# Side-chain swaps in a nanobody against a DUF488 protein

Target, a DUF488 domain-containing protein from Anaerolineae: MTDTKQHLCRVGTARIDYRGHAGQRVLNTTIKSGTGLGAVFAPTWKLVMASKQGKLSWQAYIEEYTALMRQRYADNPAAFLEALNSDELIVCCYCRDTHATTKHCHRYILVEILEKIAVHHGNGFEYIGEIHNRR

Starting nanobody, numbered sequentially along the chain: QVQLQESGGGLVQAGGSLRLSCAASGSISDALRVGWYRQAPGKLRELVAAIYGSGGTAYADSVKGRFTISRDNAKNTVYLQMNSLKAEDTAVYYCNARLLTSSGAENYWGQGTQVTVSS

Backbone model:
């Protein structure tokens, strides 16, 4: 390879109760309880409440969350690059319902956003799927 | 369970064009993202282009301005228009779809189609 894609970030999604393993960075990306780096990726309380109250279609939710992340990236790209500097990054949020017809979970949108940013910076990116706790 | 089938590969002279198609056996209108990857012998598979559920796109720097990804949800088909082809574009091209299932998001891959660019 002529470019030094010096880092591959393997990204997974998980429910908030995921505990993680050594070598993983696990981020709580919820507005309710996210802190530190995870909080950078949390939706606003207004967006969460509008979604819960049925005031947003799924497409409108995608657009609003994506616009929020675009603004936060513009304001602080270093936070996004720090997340992508992980070897394995697991982004967590609450799982609403796997049988429901609406699945308003920002963690899947966040994967898209992180992939776009990684490509923009010439970094490697692999989505490794939904991760579950193992015992 | 969605199956993906690529077509449109082949041999083309440098400077030429090809259009790849990826037909899905089921709906991909709700896909979190669809895209094209490529792999040349001895190299890692790399993203070429993607369309996300948000409507945004991503392109590898090496193909920007030359390749265009598009989709037709009614036909469950993803396209890659490849213009101004170069020898370094020679690879097997794979279609990928990321779909949300009851167990979370899953990747689905096609079997690949060969593109060979001659000088």
């Amino acid at each position: 390879m002529t470019d030094t894609k010096q880092h591959l970030c393997r990204v997974g999604t998980a429910r908030i109760d995921y505990r993680g393993h050594a070598g993983q960075r696990v981020l709580n990306t919820t507005i309710k309880s996210g802190t530190g780096l995870g909080a950078v990726f949390a939706p606003t309380w207004k967006l969460v409440m509008a979604s819960k109250q049925g005031k947003l279609s799924w497409q409108a939710y995608i657009e609003e969350y994506t616009a929020l992340m675009r603004q936060r990236y513009a304001d602080n790209p270093a936070a996004f690059l720090e997340a992508l500097n992980s070897d394995e990054l697991i982004v967590c949020c609450y799982c609403r319902d796997t049988h429901a017809t609406t699945k308003h979970c920002h963690r899947y949108i966040l994967v898209e956003i992180l992939e776009k940013i990684a490509v923009h910076h010439g970094n490697g990116f692999e989505y490794i799927g939904e991760i579950h706790n193992r015992r | 369970q969605v199956q993906l089938q690529e077509s449109g590969g082949g041999l083309v002279q440098a400077g030429g064009s090809l259009r790849l198609s990826c037909a899905a056996s089921g709906s991909i209108s709700d896909a979190l993202r669809v895209g094209w990857y490529r792999q040349a012998p001895g190299k890692l598979r790399e993203l070429v282009a993607a369309i996300y559920g948000s409507g945004g796109t991503a392109y590898a720097d090496s193909v920007k301005g030359r390749f265009t990804i598009s989709r037709d949800n009614a036909k469950n088909t993803v396209y890659l228009q490849m213009n101004s082809l170069k020898a370094e574009d020679t690879a097997v091209y794979y279609c990928n779809a990321r779909l949300l299932t009851s167990s979370g998001a899953e990747n689905y891959w096609g079997q690949g189609t060969q593109v060979t660019v001659s000088s």

The site centred on a target helix bearing Y108, E112, E115, K116 and V119, together with loop residue K103 and strand residue Y127. The nanobody surrounded target E115 with salt bridges from R33 and R98 and hydrogen bonds from Y37 and Y52, while its L32, L100 and A105 lay against target Y108.

All structures and binding changes here were computed from a model of the interface, not measured. Every swap was in the nanobody, and each variant was compared with the parent sequence, the best design up to that point.

## Variant 1: Y52W and L100I

In CDR2, Y52 rested on target E112 and K116 and hydrogen-bonded to E115; in CDR3, L100 lay against target K103 and Y108. The swaps were predicted to diminish binding, and no reliable pose emerged. Losing the tyrosine hydroxyl or moving the leucine's branch toward the backbone could each have been responsible.

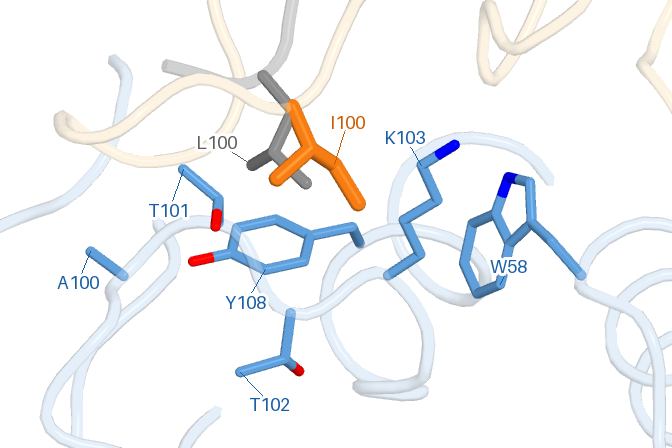
L100I near target K103 and Y108, with the old side chain gray, the new one orange and target residues blue. Here and below, any dashes link polar atoms that lie close in one sampled model; the text counts only contacts that most of the models share.

## Variant 2: L100Y and S103R

L100 sat on target K103 and Y108, while S103, also in CDR3, grazed target E130 and H132. This pair was predicted to boost binding and became the parent sequence. Y100 kept the leucine's packing and hydrogen-bonded to the backbone of target T102, and the backbone of R103 bonded to target H132. Either new bond may have helped.

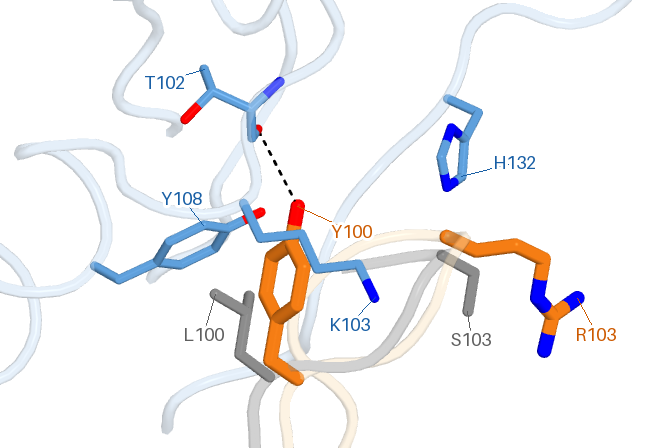
L100Y and S103R with target T102, K103, Y108 and H132.

## Variant 3: Y52I and Y100I

Both tyrosines combined packing with a hydrogen bond, Y52 to target E115 and Y100 to target T102. Predicted binding diminished sharply, and the model could not place the nanobody with confidence. Isoleucine offers neither a flat ring nor a hydroxyl, which may have mattered at either position.

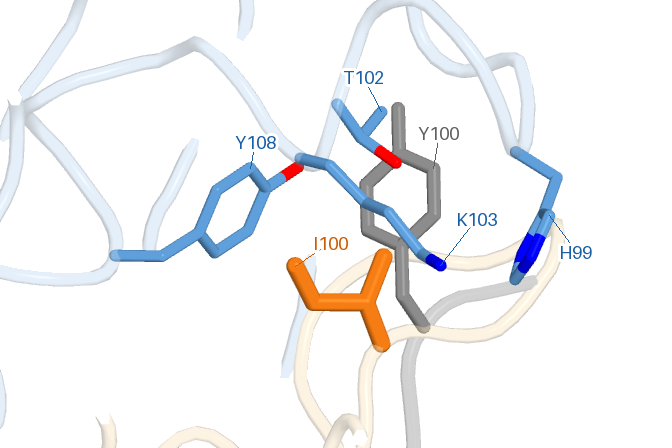
Y100I near target T102, K103 and Y108.

## Variant 4: Y100W and G104S

Y100 lay between target K103 and Y108, and CDR3's G104 only brushed target Y108 and E130. The result was predicted to diminish binding greatly, with no dependable pose. The indole may have been too broad, or the loop may have needed glycine's flexibility.

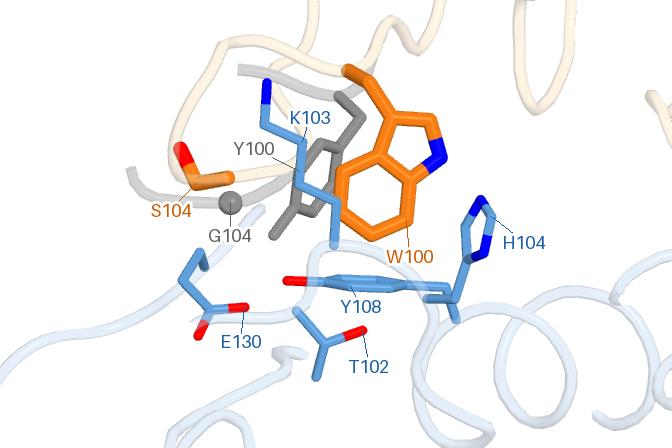
Y100W and G104S, laid onto the parent's pose, near target K103, Y108 and E130.

## Variant 5: Y59I and Y100R

CDR2's Y59 made glancing contact with target V119, while Y100 engaged target T102, K103 and Y108. Binding was again predicted to diminish steeply, and the docking was uncertain. An arginine beside target K103 might be repelled, though Y59I could also have contributed.

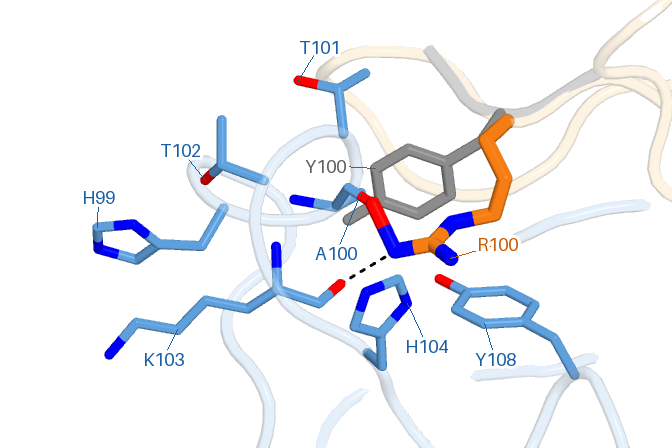
Y100R near target T102, K103, H104 and Y108.

## Variant 6: Y52N and Y100E

These swaps replaced the ring lying on target E112 and K116 and the one lying on target K103 and Y108. They were predicted to diminish binding severely, leaving no credible complex. Glutamate could in principle pair with target K103, but smaller polar groups probably could not replace the packing.

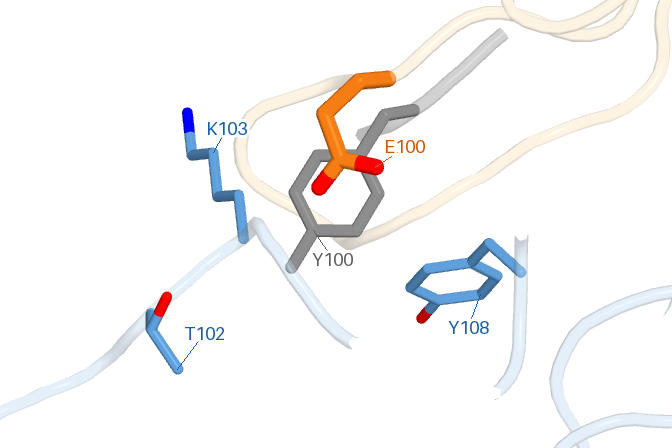
Y100E, laid onto the parent's pose, with target T102, K103 and Y108.

## Variant 7: R103N and G104R

R103 bonded to target H132 through its backbone, and G104 skimmed target Y108 and E130. The model predicted much diminished binding and settled on no firm pose. Since asparagine could make the same backbone bond, the bulk added at nanobody position 104 seemed the likelier cause.

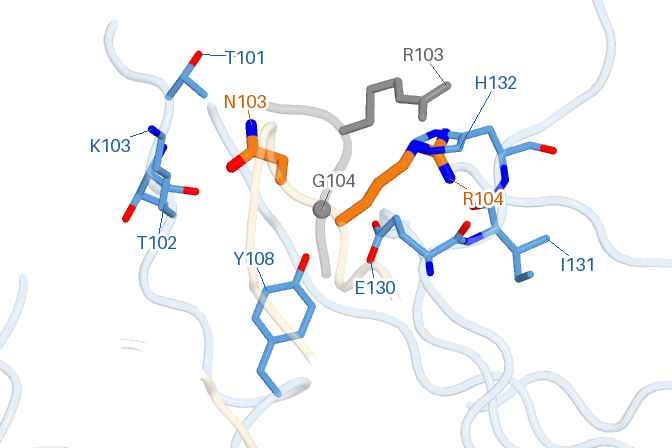
R103N and G104R, laid onto the parent's pose, near target Y108, E130 and H132.

## Variant 8: Y52H and R103Y

Y52 donated a hydrogen bond to target E115, and R103 held its backbone bond to target H132. Together the swaps were predicted to diminish binding heavily, and the pose was unreliable. Histidine is aromatic but shorter than tyrosine and may not have reached E115, although R103Y remained a possible cause.

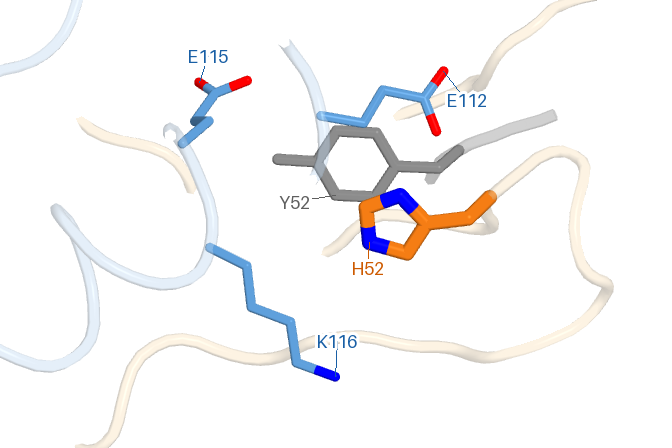
Y52H with target E112, E115 and K116.

## Variant 9: G104A and A105V

G104 lightly touched target Y108 and E130. Its neighbour A105 nestled against target Y108 and Y127 and shared a backbone-to-backbone hydrogen bond with E130. Predicted binding diminished.

A104 now leaned on target E130 and V105 kept both tyrosine contacts, but the backbone bond disappeared, as did those from S54 to target E112 and R103 to target H132. The added bulk probably nudged the loop out of register.

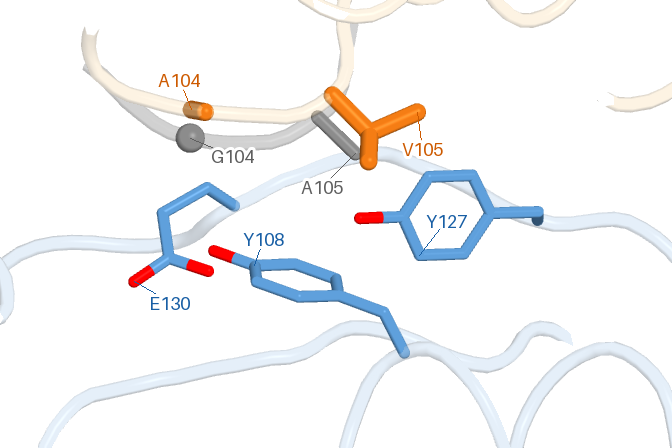
G104A and A105V with target Y108, Y127 and E130.

## Variant 10: L32I and G104D

CDR1's L32 rested on target Y108, with G104 at the margin of Y108 and E130. This variant was predicted to diminish binding substantially and gave no trustworthy pose. Aspartate may have been repelled by target E130, or, like other replacements for this glycine, may have disturbed the loop; L32I was not tested separately.

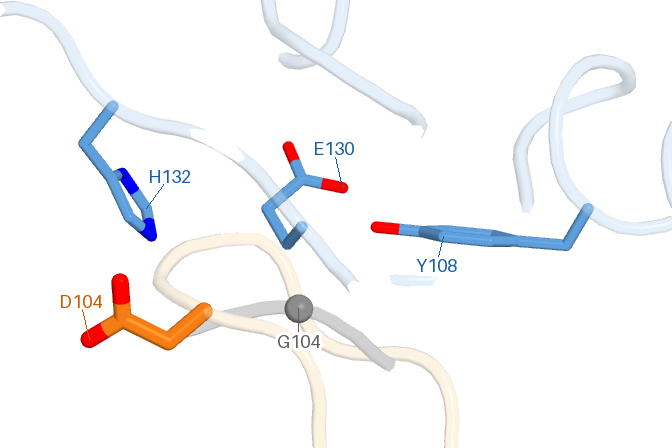
G104D, laid onto the parent's pose, near target Y108, E130 and H132.

## Variant 11: G53A and Y100L

CDR2's G53 had no consistent target contact, while Y100 bonded to target T102 and packed against K103 and Y108. The swaps were predicted to boost binding and were carried into the parent sequence.

The pose shifted. A53 lay against target I62 and made a backbone hydrogen bond to target Q59, S54 left target E112 for T66, and the restored L100 reached target W58 as well as K103 and Y108. The bonds to target T102, H132 and E130 were lost. New packing around W58 and I62 plausibly outweighed them, though neither swap could be credited alone.

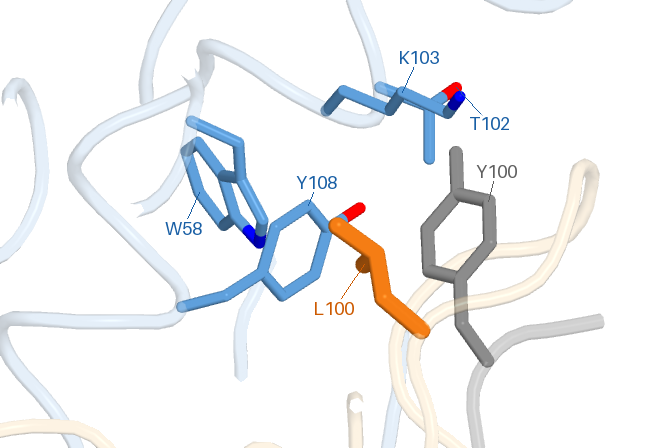
Y100L with target W58, T102, K103 and Y108.

## Variant 12: S54N and A58Q

In CDR2, S54 sat against target T66 and A58 against target V119. Their replacement was predicted to diminish binding markedly. Q58 kept the V119 contact, packed against target K116 and bonded to its backbone, but N54 only grazed target Q59, E63 and T66, and R33 stopped packing against target E115. These changes did not readily explain so large a drop.

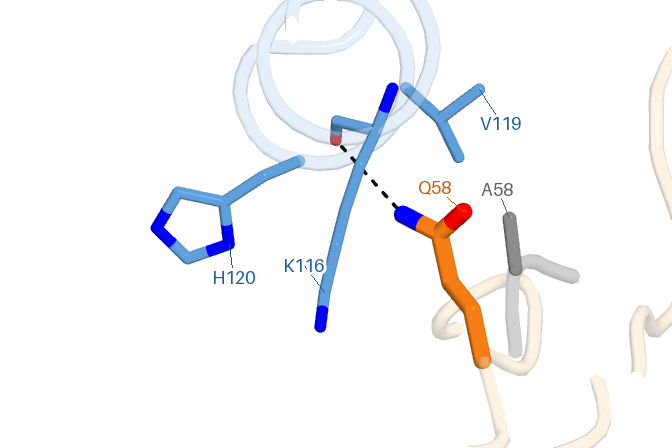
A58Q with target K116, V119 and H120.

## Variant 13: G56W and L100W

CDR2's G56 just brushed target K116, and L100 fitted among target W58, K103 and Y108. A large decline in binding was predicted.

W56 spread across target T66, R70, I113 and K116, and N107 bonded to the backbone of target Y127. However, W100 touched target T102, K103 and Y108 without W58, while Y52 lost its packing on target K116 and R33 its packing on target E115. The big rings probably displaced better-fitting contacts.

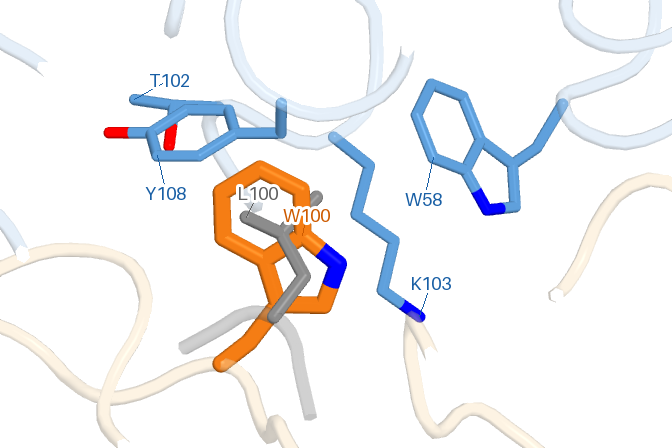
L100W with target W58, T102, K103 and Y108.

## Variant 14: S54D and R103S

S54 lay on target T66, and R103 by now only skimmed target E130. This combination was predicted to boost binding and became the parent sequence.

D54 formed a salt bridge with target R70, while S103 remained peripheral. L100 also reached target H104, although R33 packed less against target E115. The new charge pair was the likeliest explanation, but it was never isolated.

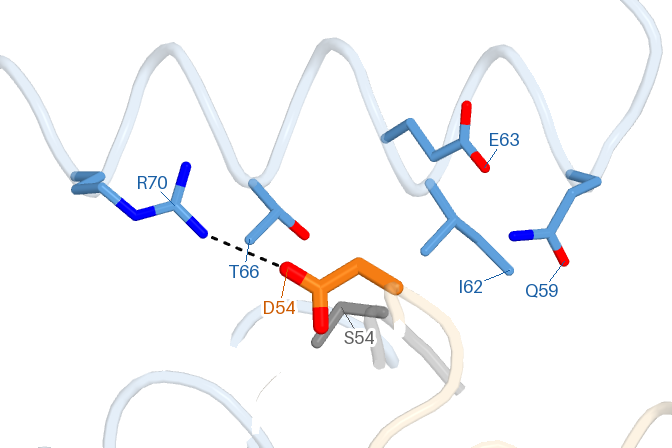
S54D with target I62, T66 and R70.

## Variant 15: L100I and A105W

L100 was enclosed by target W58, T102, K103, H104 and Y108, and A105 tucked against target Y108 and Y127. The swaps were predicted to diminish binding drastically, with no convincing pose. Tryptophan probably overfilled the alanine's space, and isoleucine may have been the wrong shape for the leucine's pocket.

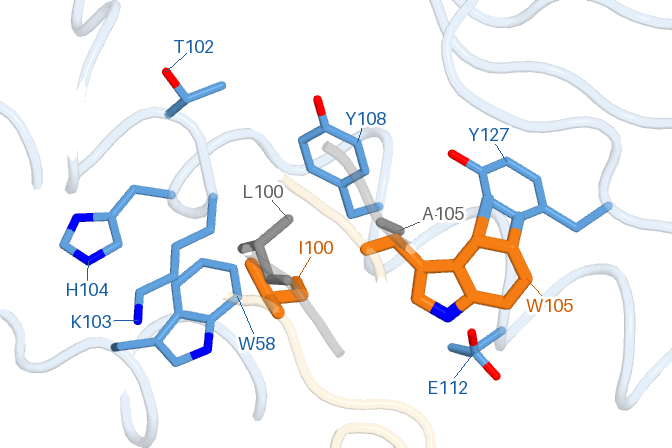
L100I and A105W near target W58, K103, Y108 and Y127.

## Variant 16: D30G and A53S

CDR1's D30 had no lasting target contact, whereas A53 packed against target I62 and bonded to target Q59. Binding was predicted to diminish.

G30 stayed clear of the target and S53 only grazed Q59 and I62, suggesting that a hydroxyl suited this spot less than a plain methyl. R33 lost its salt bridge and packing with target E112. It and Y52 gained packing on target E115, and D54 paired with target K116, apparently without making up the loss.

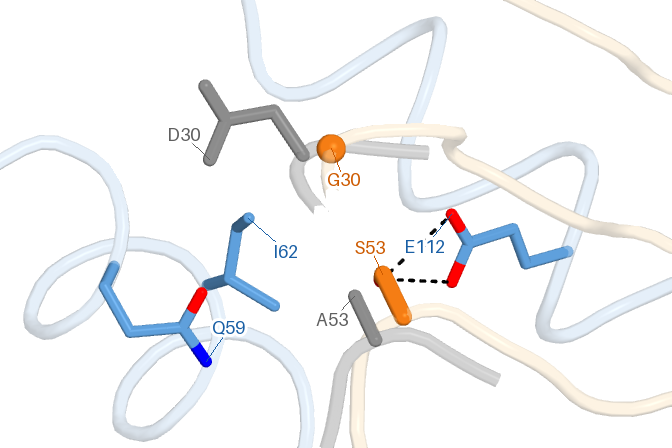
A53S and D30G with target Q59, I62 and E112.

## What the target wants

Variant 14 was the best design, with a confidently modelled interface and much stronger predicted binding than the start. Because positions 100 and 103 had reverted, it differed only by G53A and S54D.

Final nanobody: QVQLQESGGGLVQAGGSLRLSCAASGSISDALRVGWYRQAPGKLRELVAAIYADGGTAYADSVKGRFTISRDNAKNTVYLQMNSLKAEDTAVYYCNARLLTSSGAENYWGQGTQVTVSS

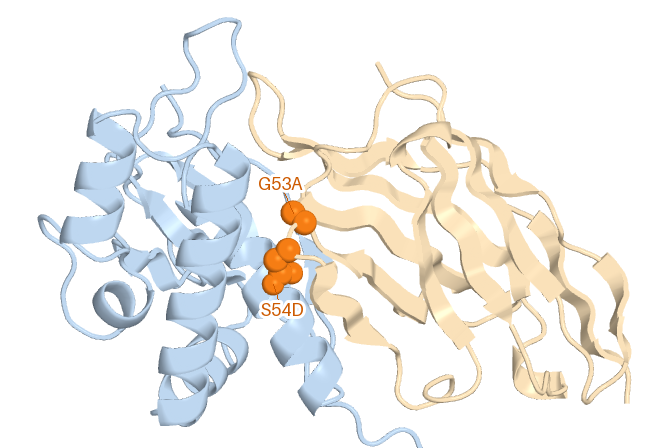
The final complex, with the target pale blue, the nanobody pale orange and side chains differing from the start as orange spheres.

The predictions favored a positively charged, hydrogen-bonding core against target E112 and E115: nanobody R33 and R98 for salt bridges, and Y37 and Y52 for bonds to E115. Around it, they favored a small nonpolar residue at nanobody position 53 against target I62, an acid at 54 facing target R70, and alanines at 58 and 105 against target V119 and Y108/Y127, respectively. At nanobody position 100, leucine suited the pocket formed by target W58, K103 and Y108, with tyrosine workable in the earlier pose.

The predictions argued against replacing nanobody Y52 or G104, placing isoleucine, tryptophan or a charge at 100, and enlarging 56, 58 or 105. Since swaps always came in pairs, these preferences remained inferences, firmest where the same pattern recurred.